# Designing a minibinder against a 2'-5' RNA ligase

A protein surface rich in arginine and lysine poses a chemical problem. It offers salt bridges to an acidic partner, but charged groups give up favorable contacts with water when they pair, so placement matters as much as charge. Here the target is a 2'-5' RNA ligase from Xanthomonadaceae, possibly a single domain of it, and its basic residues lie among exposed loops and small nonpolar patches. The binder has 85 residues. All structures and binding outcomes described here come from computation, and none has been measured.

Target sequence: MRPVFDQTLILPIPPDCWAPPTAPITVAGIALMPKPELHITLIGRALGAELQATFGLAVAAGMVSKAFAAGDWSFARSGRYLLLRKTDPAGIAHSIIELITLPAMAAFHTALGRHLGRQLPVPPAHVTLYTAGRDNGIGVASPRRLRALTQRPVSAAELEATPAPAAG

Starting binder sequence: KKVYPFKLAPGDDDFDQDPDEEEIHAIVALLKARLGGVAEAKPLEEIVDGKKQKYLLLIFEDGSKKLFFLNKVPTIDGYLYIEEV

A model of the two together, with the target as the first chain:
Amino acid sequence: MRPVFDQTLILPIPPDCWAPPTAPITVAGIALMPKPELHITLIGRALGAELQATFGLAVAAGMVSKAFAAGDWSFARSGRYLLLRKTDPAGIAHSIIELITLPAMAAFHTALGRHLGRQLPVPPAHVTLYTAGRDNGIGVASPRRLRALTQRPVSAAELEATPAPAAG
Amino acid sequence: KKVYPFKLAPGDDDFDQDPDEEEIHAIVALLKARLGGVAEAKPLEEIVDGKKQKYLLLIFEDGSKKLFFLNKVPTIDGYLYIEEV
Repeated sequence: MRPVFDQTLILPIPPDCWAPPTAPITVAGIALMPKPELHITLIGRALGAELQATFGLAVAAGMVSKAFAAGDWSFARSGRYLLLRKTDPAGIAHSIIELITLPAMAAFHTALGRHLGRQLPVPPAHVTLYTAGRDNGIGVASPRRLRALTQRPVSAAELEATPAPAAG
Repeated sequence: KKVYPFKLAPGDDDFDQDPDEEEIHAIVALLKARLGGVAEAKPLEEIVDGKKQKYLLLIFEDGSKKLFFLNKVPTIDGYLYIEEV
């Protein structure tokens, strides 16, 4: 299945490949809700807006489709988890992400950078597992952005913690 | 004071109040497409009341200029709003 560029681009992860979490958790005193559907963001809102504004949707979509078709989009889970924090006018948002290896990401962004006439950062490949403060994940378009957003690592044990038992 | 709305597609994140380089590239592209006739776009900084204030200066082909706030760029209900100084 080919993902479709409509200012953004995601690669959906089938639940059979990676089952989404189903229960809320608390990490660092923050109550987080599970993401019901997992995906990898290939083009976020900033790059997508730039492509669409620069070339128009149809031309940008063609560029994106060609760059996507050139890659092998297999990925591997790293088991490394991060708690992200972002403050915006609506308040504080959190998410928990898992980093992944995604070899095609660099060449994909190199190809798009050629069209834009600049070297694009390569987004750190990741999947959002939990969110708090909003339903959407926190966008991570560059390694610098990831460092700025990271509150701390999260251990696998913290993610396996049982929710508080129901009051008896 | 003039505010330019831009509809964004659904996605994971809104633009930062303190946009990074990638977000500034997007803002420039959006404004160029909306306004037309832009010859040059220059980020600028100024100290206002002891705080760094970020602006975007657009210089048009006819020599005119417009100045936009960069560090108050809210996204509300799927729209990005860019305010002219």

The starting design meets the target through an acidic loop, around binder residues 9 to 20, and the first helix that follows it. Each variant is built on the best design so far, called the current lead, and compared with it. Mutations always refer to the binder.

## Loops in and around the site

The first variant, G78D, replaces a loop glycine that has no lasting contact with the target. Predicted binding is much weaker, and the complex cannot be modelled reliably. Glycine allows backbone angles that other residues resist, so the loop may be strained in this sequence context, but the contacts offer no explanation.

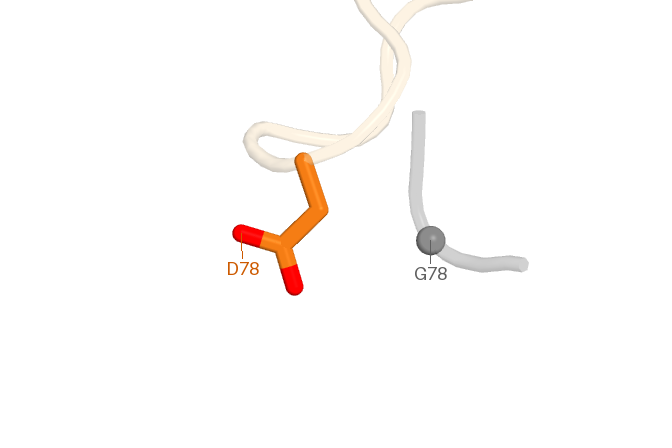
G78D laid onto the earlier pose, with the old residue gray and the new one orange; target residues, blue in these close-ups, are too distant to appear. Throughout, dashed lines are the polar contacts of just the one model drawn; the description keeps to bonds found in a majority of the models.

D13E/Q17I/E23Y/A26E alters both loop and helix. Binder Asp13 forms salt bridges with target Lys86 and Arg134 and hydrogen-bonds to the backbone of Gly139. Binder Gln17 rests on target Pro89, Glu23 pairs with target Arg145, and Ala26 lies against target Ala46. Predicted affinity decreases sharply. No dependable binding arrangement emerges, and this variant alone cannot show which mutation is responsible.

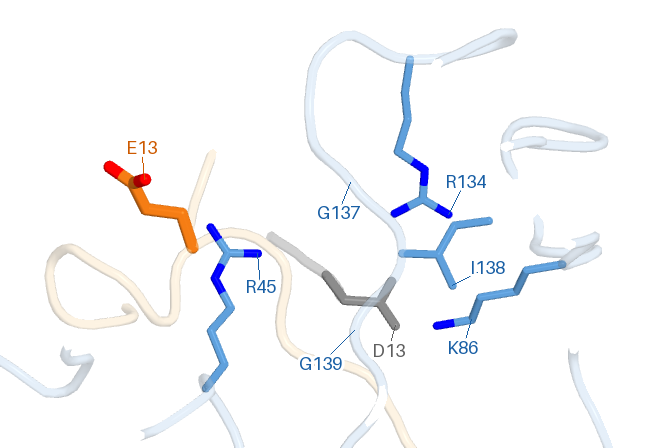
D13E laid onto the earlier pose, near target Arg45, Lys86, Arg134 and Gly139.

## The face of the first helix

L30F changes a helix leucine that sits against target Ala53. The variant is predicted to bind far worse, and its placement on the target is uncertain. Both side chains are hydrophobic, so the likely difficulty is shape: a broad, rigid ring may not fit where the branched leucine does.

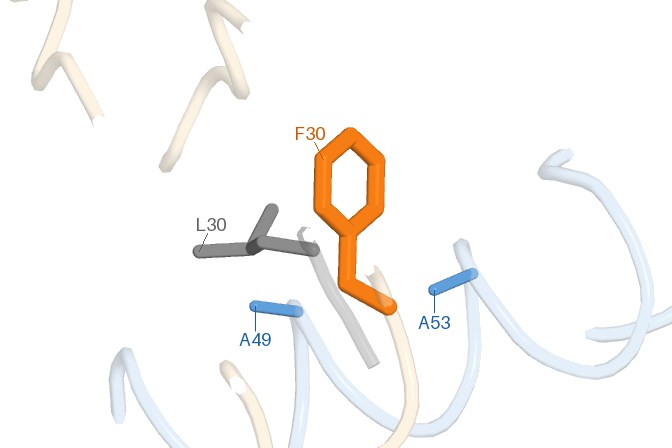
L30F beside target Ala49 and Ala53.

E23Y, now on its own, replaces the glutamate paired with target Arg145. Predicted binding is weaker. The tyrosine finds no stable partner. In the binder's loop, Asp12 gains a hydrogen bond to the backbone of target Gly137, but Asp13 and Asp14 lose their salt bridges to target Arg134 and Arg45. The cost may therefore lie partly in the disturbed loop.

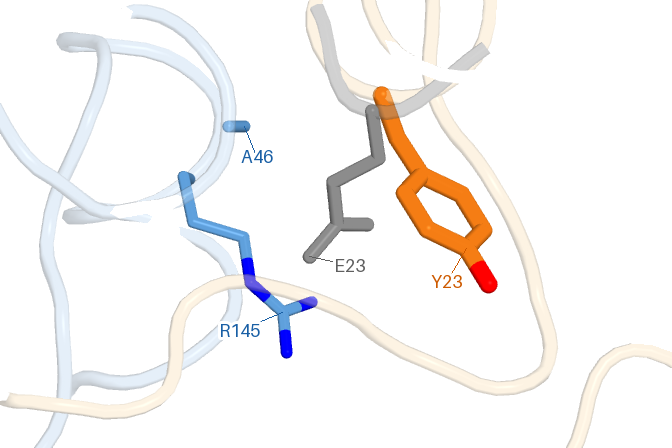
E23Y with target Ala46 and Arg145.

A26E, also alone, replaces the methyl group that meets target Ala46. Predicted affinity falls steeply, and the model settles on no trustworthy complex. Two facing alanines suggest a close approach, with little room for a long, charged side chain. This mutation could be enough to account for the earlier combination that included it.

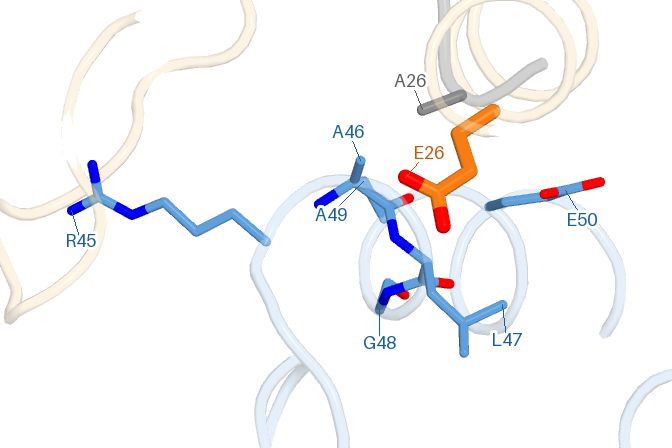
A26E laid onto the earlier pose, facing target Arg45 through Glu50.

## The acidic loop and the adjoining helix

D13P targets the aspartate that bridges to target Lys86 and Arg134 and whose backbone hydrogen-bonds to target Arg45. This variant is predicted to bind much worse, with no well-defined position on the target. Proline removes both the carboxylate and the backbone NH while restricting the loop's shape, and any of these changes could matter.

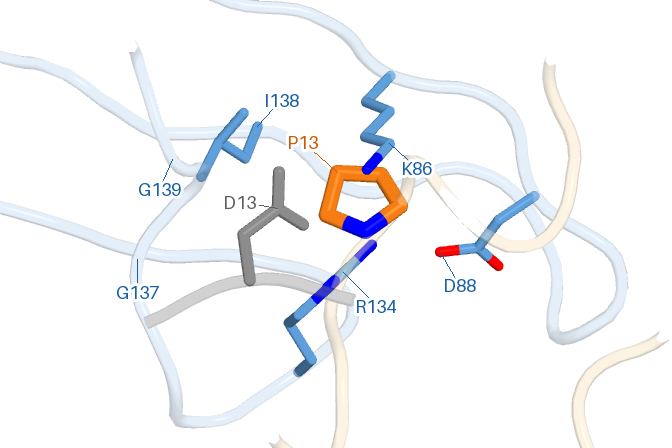
D13P laid onto the earlier pose, near target Lys86, Arg134 and Gly139.

In L8V/E22D/E23Q/H25M, the original Leu8 only grazes target Gln7 and Arg45. Binder Glu22 pairs with target Arg118 and lies on Pro121, close to the like charge of Glu50. Binder Glu23 pairs with target Arg145, while His25 lies along target Arg118 and hydrogen-bonds to it. Predicted binding is far weaker.

Val8 and Gln23 make only glancing contacts, Asp22 loses touch with the target, and Met25 keeps the packing without the hydrogen bond. Binder Asp16 gains a salt bridge to target Lys86, while Asp13 loses its bond to target Gly139. Losing the polar hold on Arg118 is a plausible cause, though the mutations cannot be separated here.

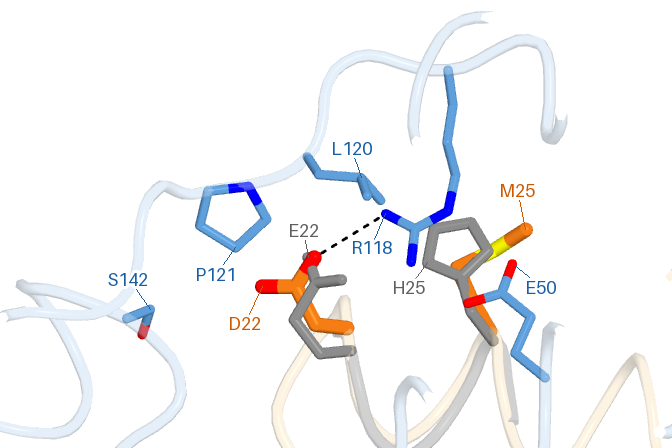
E22D and H25M near target Glu50, Arg118 and Pro121.

L8P/P10S/A29M/L30F changes the lightly engaged Leu8, along with Pro10, whose backbone hydrogen-bonds to target Thr8. It also changes Ala29 and Leu30, which face target Glu50 and Ala53. Predicted affinity decreases greatly, and no convincing complex forms. L30F has a similar effect alone, so little can be concluded about the other mutations.

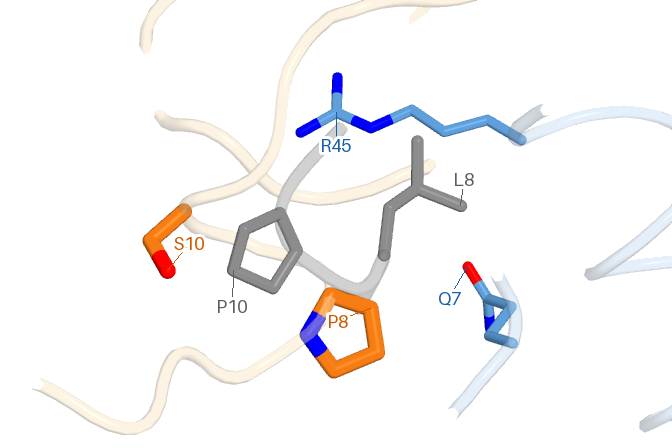
L8P and P10S laid onto the earlier pose, beside target Gln7 and Arg45.

P10G/D13Q/D14N/E23P replaces Pro10, next to target Thr8, and the acidic Asp13, Asp14 and Glu23. These pair with target Lys86 and Arg134, with Arg45, and with Arg145, respectively. The variant is predicted to bind far worse, and its docking is unresolved. It sheds considerable negative charge, loosens the loop and puts proline in a helix, all of which may contribute.

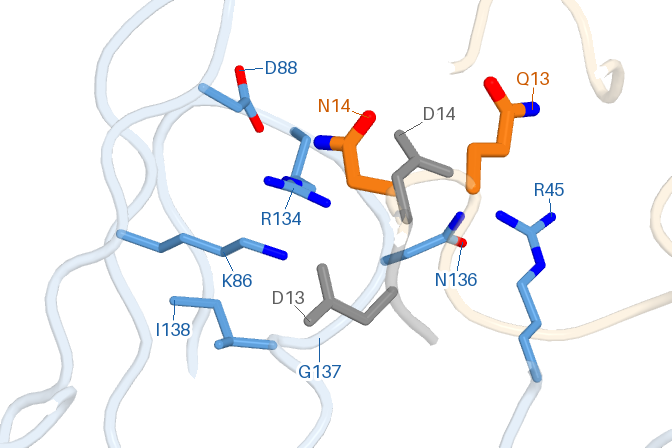
D13Q and D14N laid onto the earlier pose, near target Arg45, Lys86 and Arg134.

P10V/G11A/D12E/D14E preserves the loop's charge. In the current lead, the backbones of Pro10 and Gly11 hydrogen-bond to target Thr8 and Asn136. Binder Asp12 hydrogen-bonds to target His39 and Thr41, and Asp14 pairs with target Arg45. Predicted binding is much weaker.

Ala11 keeps its backbone bond and adds contact with target Arg45, but Val10 loses the bond to Thr8. Glu12 holds His39 but not Thr41, and Glu14 gives up the salt bridge. The loop appears to need the right geometry as well as the right charge.

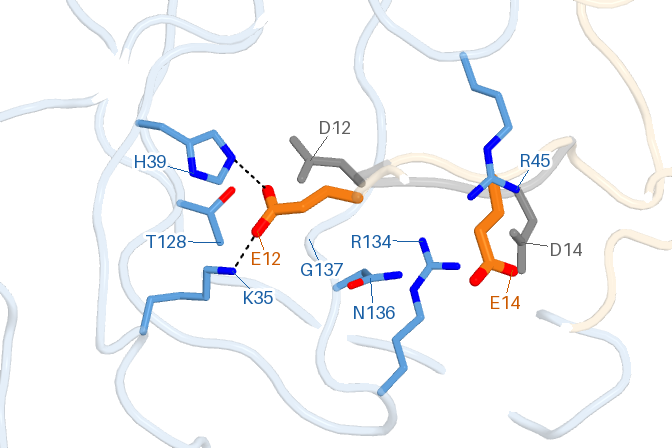
D12E and D14E among target His39, Arg45, Asn136 and Gly137.

E22D, by itself, shortens the side chain that meets target Arg118 and Pro121. Predicted affinity decreases substantially. Asp22 retains both contacts, yet binder Asp13 loses its salt bridges to target Lys86 and Arg134 and its bond to Gly139. Perhaps the shorter side chain can reach Arg118 only if the binder shifts, at the loop's expense.

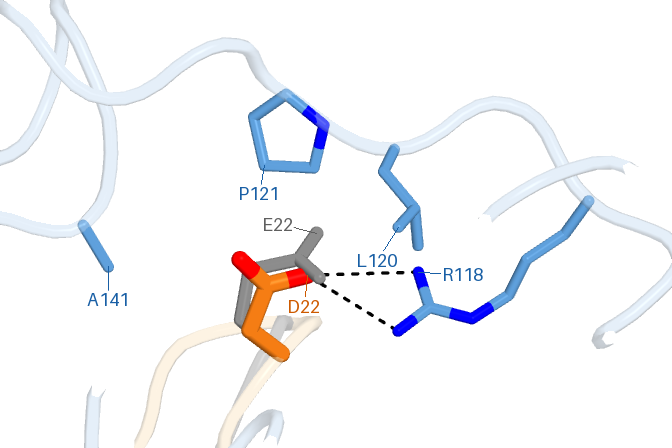
E22D beside target Arg118 and Pro121.

L8R/D13G/D20P/A26Y changes Leu8 near target Arg45, Asp13 near target Lys86 and Arg134, Asp20 paired with target Arg145, and Ala26 against target Ala46. It is predicted to bind much worse, and the model cannot place it securely. A less acidic loop and a bulky ring on the helix face are both plausible causes. The starting design remains the current lead.

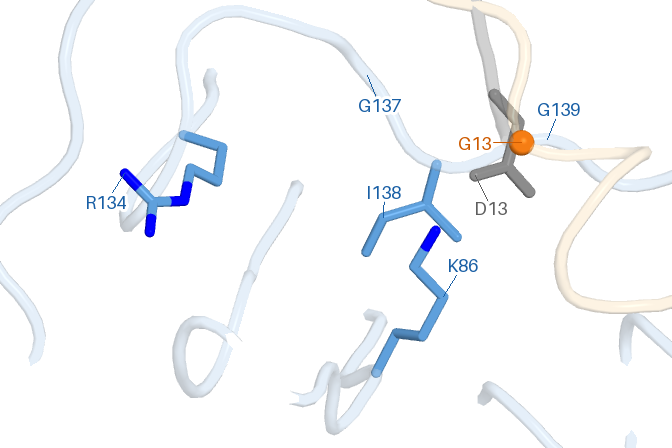
D13G near target Lys86, Arg134 and Gly137 through Gly139.

## The strands and their neighboring loop

I82V removes a methylene group from a residue in the binder's fifth strand that makes no consistent contact with the target. Predicted affinity increases, and this variant becomes the current lead. Valine does not engage the target either, so direct contacts do not explain the gain. A subtle change in the binder's own packing is one possibility.

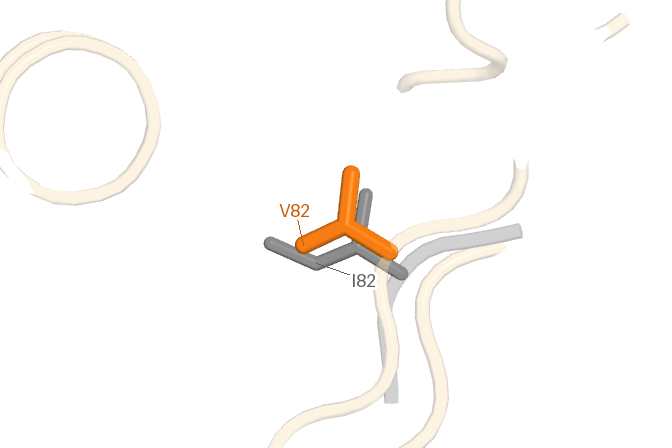
I82V, with no target residue close enough to be drawn.

E23Q/F69N/G78D/Y79K is built on that design. Here binder Glu23 only brushes target Ala46, while Phe69 and Tyr79 in the strands and Gly78 in a loop have no persistent target contacts. The variant is predicted to bind better and becomes the current lead, carrying all these mutations forward with I82V.

Asp78 now forms a salt bridge with target Arg45. Gln23 remains a light contact, Asn69 and Lys79 stay unengaged, and Asp13 loses its hydrogen bond to target Gly139. The new ion pair may help, but G78D alone greatly weakens predicted binding in the starting design. Its effect seems to depend on the surrounding sequence, and the gain can be credited only to the set.

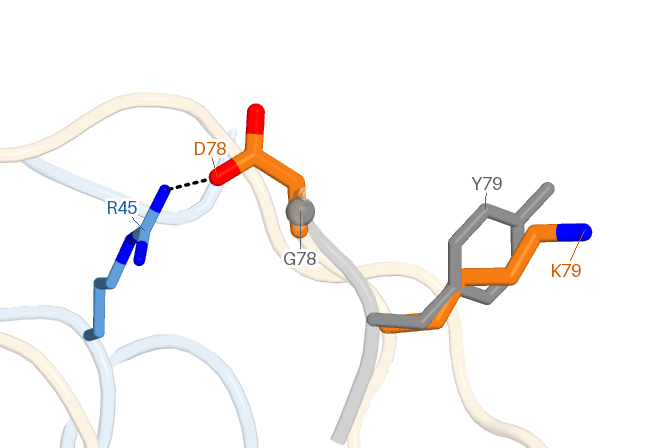
G78D and Y79K, shown with target Arg45.

## Helix and loop contacts

E22T/Q23L/A26G/A33E runs along the first helix. Binder Glu22 holds target Arg118 and Pro121, Gln23 skims target Ala46, Ala26 sits against that same alanine, and Ala33 now meets target Ala53. Predicted binding is far weaker, with no credible arrangement of the complex. Possible causes include the lost charge at position 22, a helix-destabilizing glycine and a carboxylate facing a nonpolar patch.

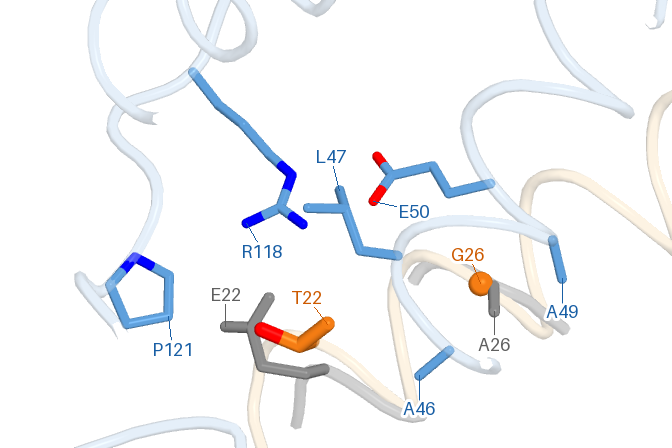
E22T and A26G near target Ala46, Glu50, Arg118 and Pro121.

G11S/D13P/F15I/D16E alters the loop. In the current lead, Gly11 and Asp13 touch the target only lightly, around Asn136 and Gly137. Binder Phe15 lies on target Arg45 and Ala46, and Asp16 bridges to target Lys86 and Arg145. Predicted affinity drops sharply.

The binder moves on the target. Ser11, Pro13 and Glu16 make no lasting contacts, and Ile15 keeps only Arg45. Binder Asp12, Gln17 and Glu22 also come away from target Gly137, Pro89 and Pro121. The altered loop probably seats the whole binder differently.

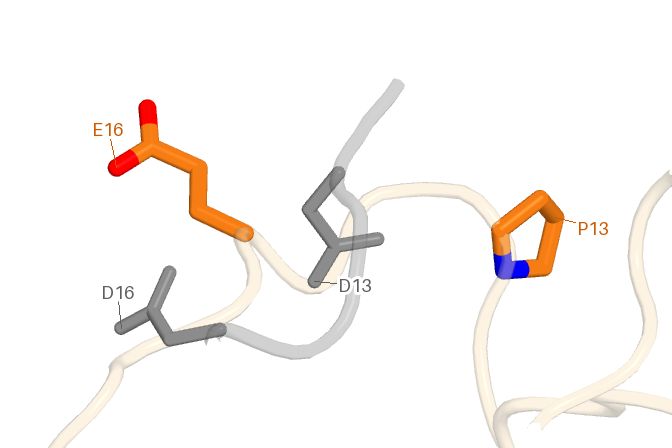
D13P and D16E with the old binder laid onto the new pose, where no target residue is close enough to be drawn.

Q23A trims the glutamine that lightly touches target Ala46. This variant is predicted to bind far worse, and its bound position is indeterminate. So marginal a contact does not explain so large an effect, which may instead involve the binder's own structure.

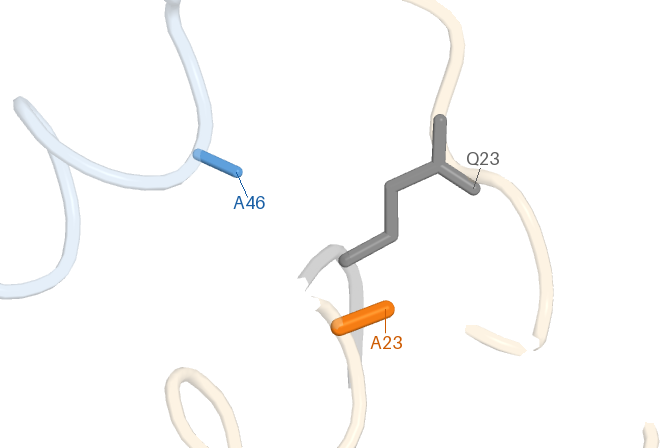
Q23A beside target Ala46.

## What the target asks of a binder

The best design overall is E23Q/F69N/G78D/Y79K/I82V. It is predicted to bind far better than the starting design, and its interface is modelled with confidence.

Final binder sequence: KKVYPFKLAPGDDDFDQDPDEEQIHAIVALLKARLGGVAEAKPLEEIVDGKKQKYLLLIFEDGSKKLFNLNKVPTIDDKLYVEEV

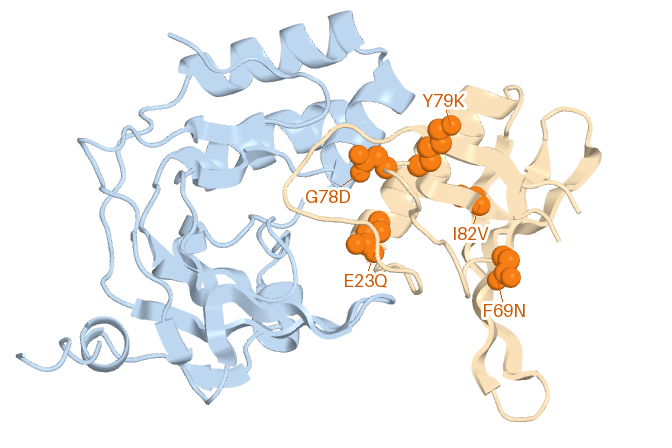
The final complex, with the target pale blue, the binder pale orange and the side chains that differ from the start as orange spheres.

The predictions favor carboxylates of the right reach around the target's basic residues. Binder Asp16 pairs with target Lys86 and Arg145, Asp78 with Arg45, and Glu22, supported by His25, with Arg118. Binder Asp12 hydrogen-bonds to target Thr41, while Leu8, Phe15 and the backbone of Ala9 also engage Arg45. Several of these positions were changed only in combination, so their individual importance is inferred from the structure.

On the helix, the predictions favor compact nonpolar side chains. Binder Ala26, Ala29, Leu30 and Ala33 follow the target helix from Ala46 to Ala53. At position 23, glutamine is preferred to alanine despite its slight contact. Positions away from the target also deserve attention, as the predicted gain from Val82 shows.

The changes to avoid, by these predictions, are glutamate at position 26, phenylalanine at 30, tyrosine at 23 and proline at 13. Swaps between aspartate and glutamate also call for caution: at position 22, shortening the side chain is enough to weaken predicted binding greatly, even though the charge stays the same.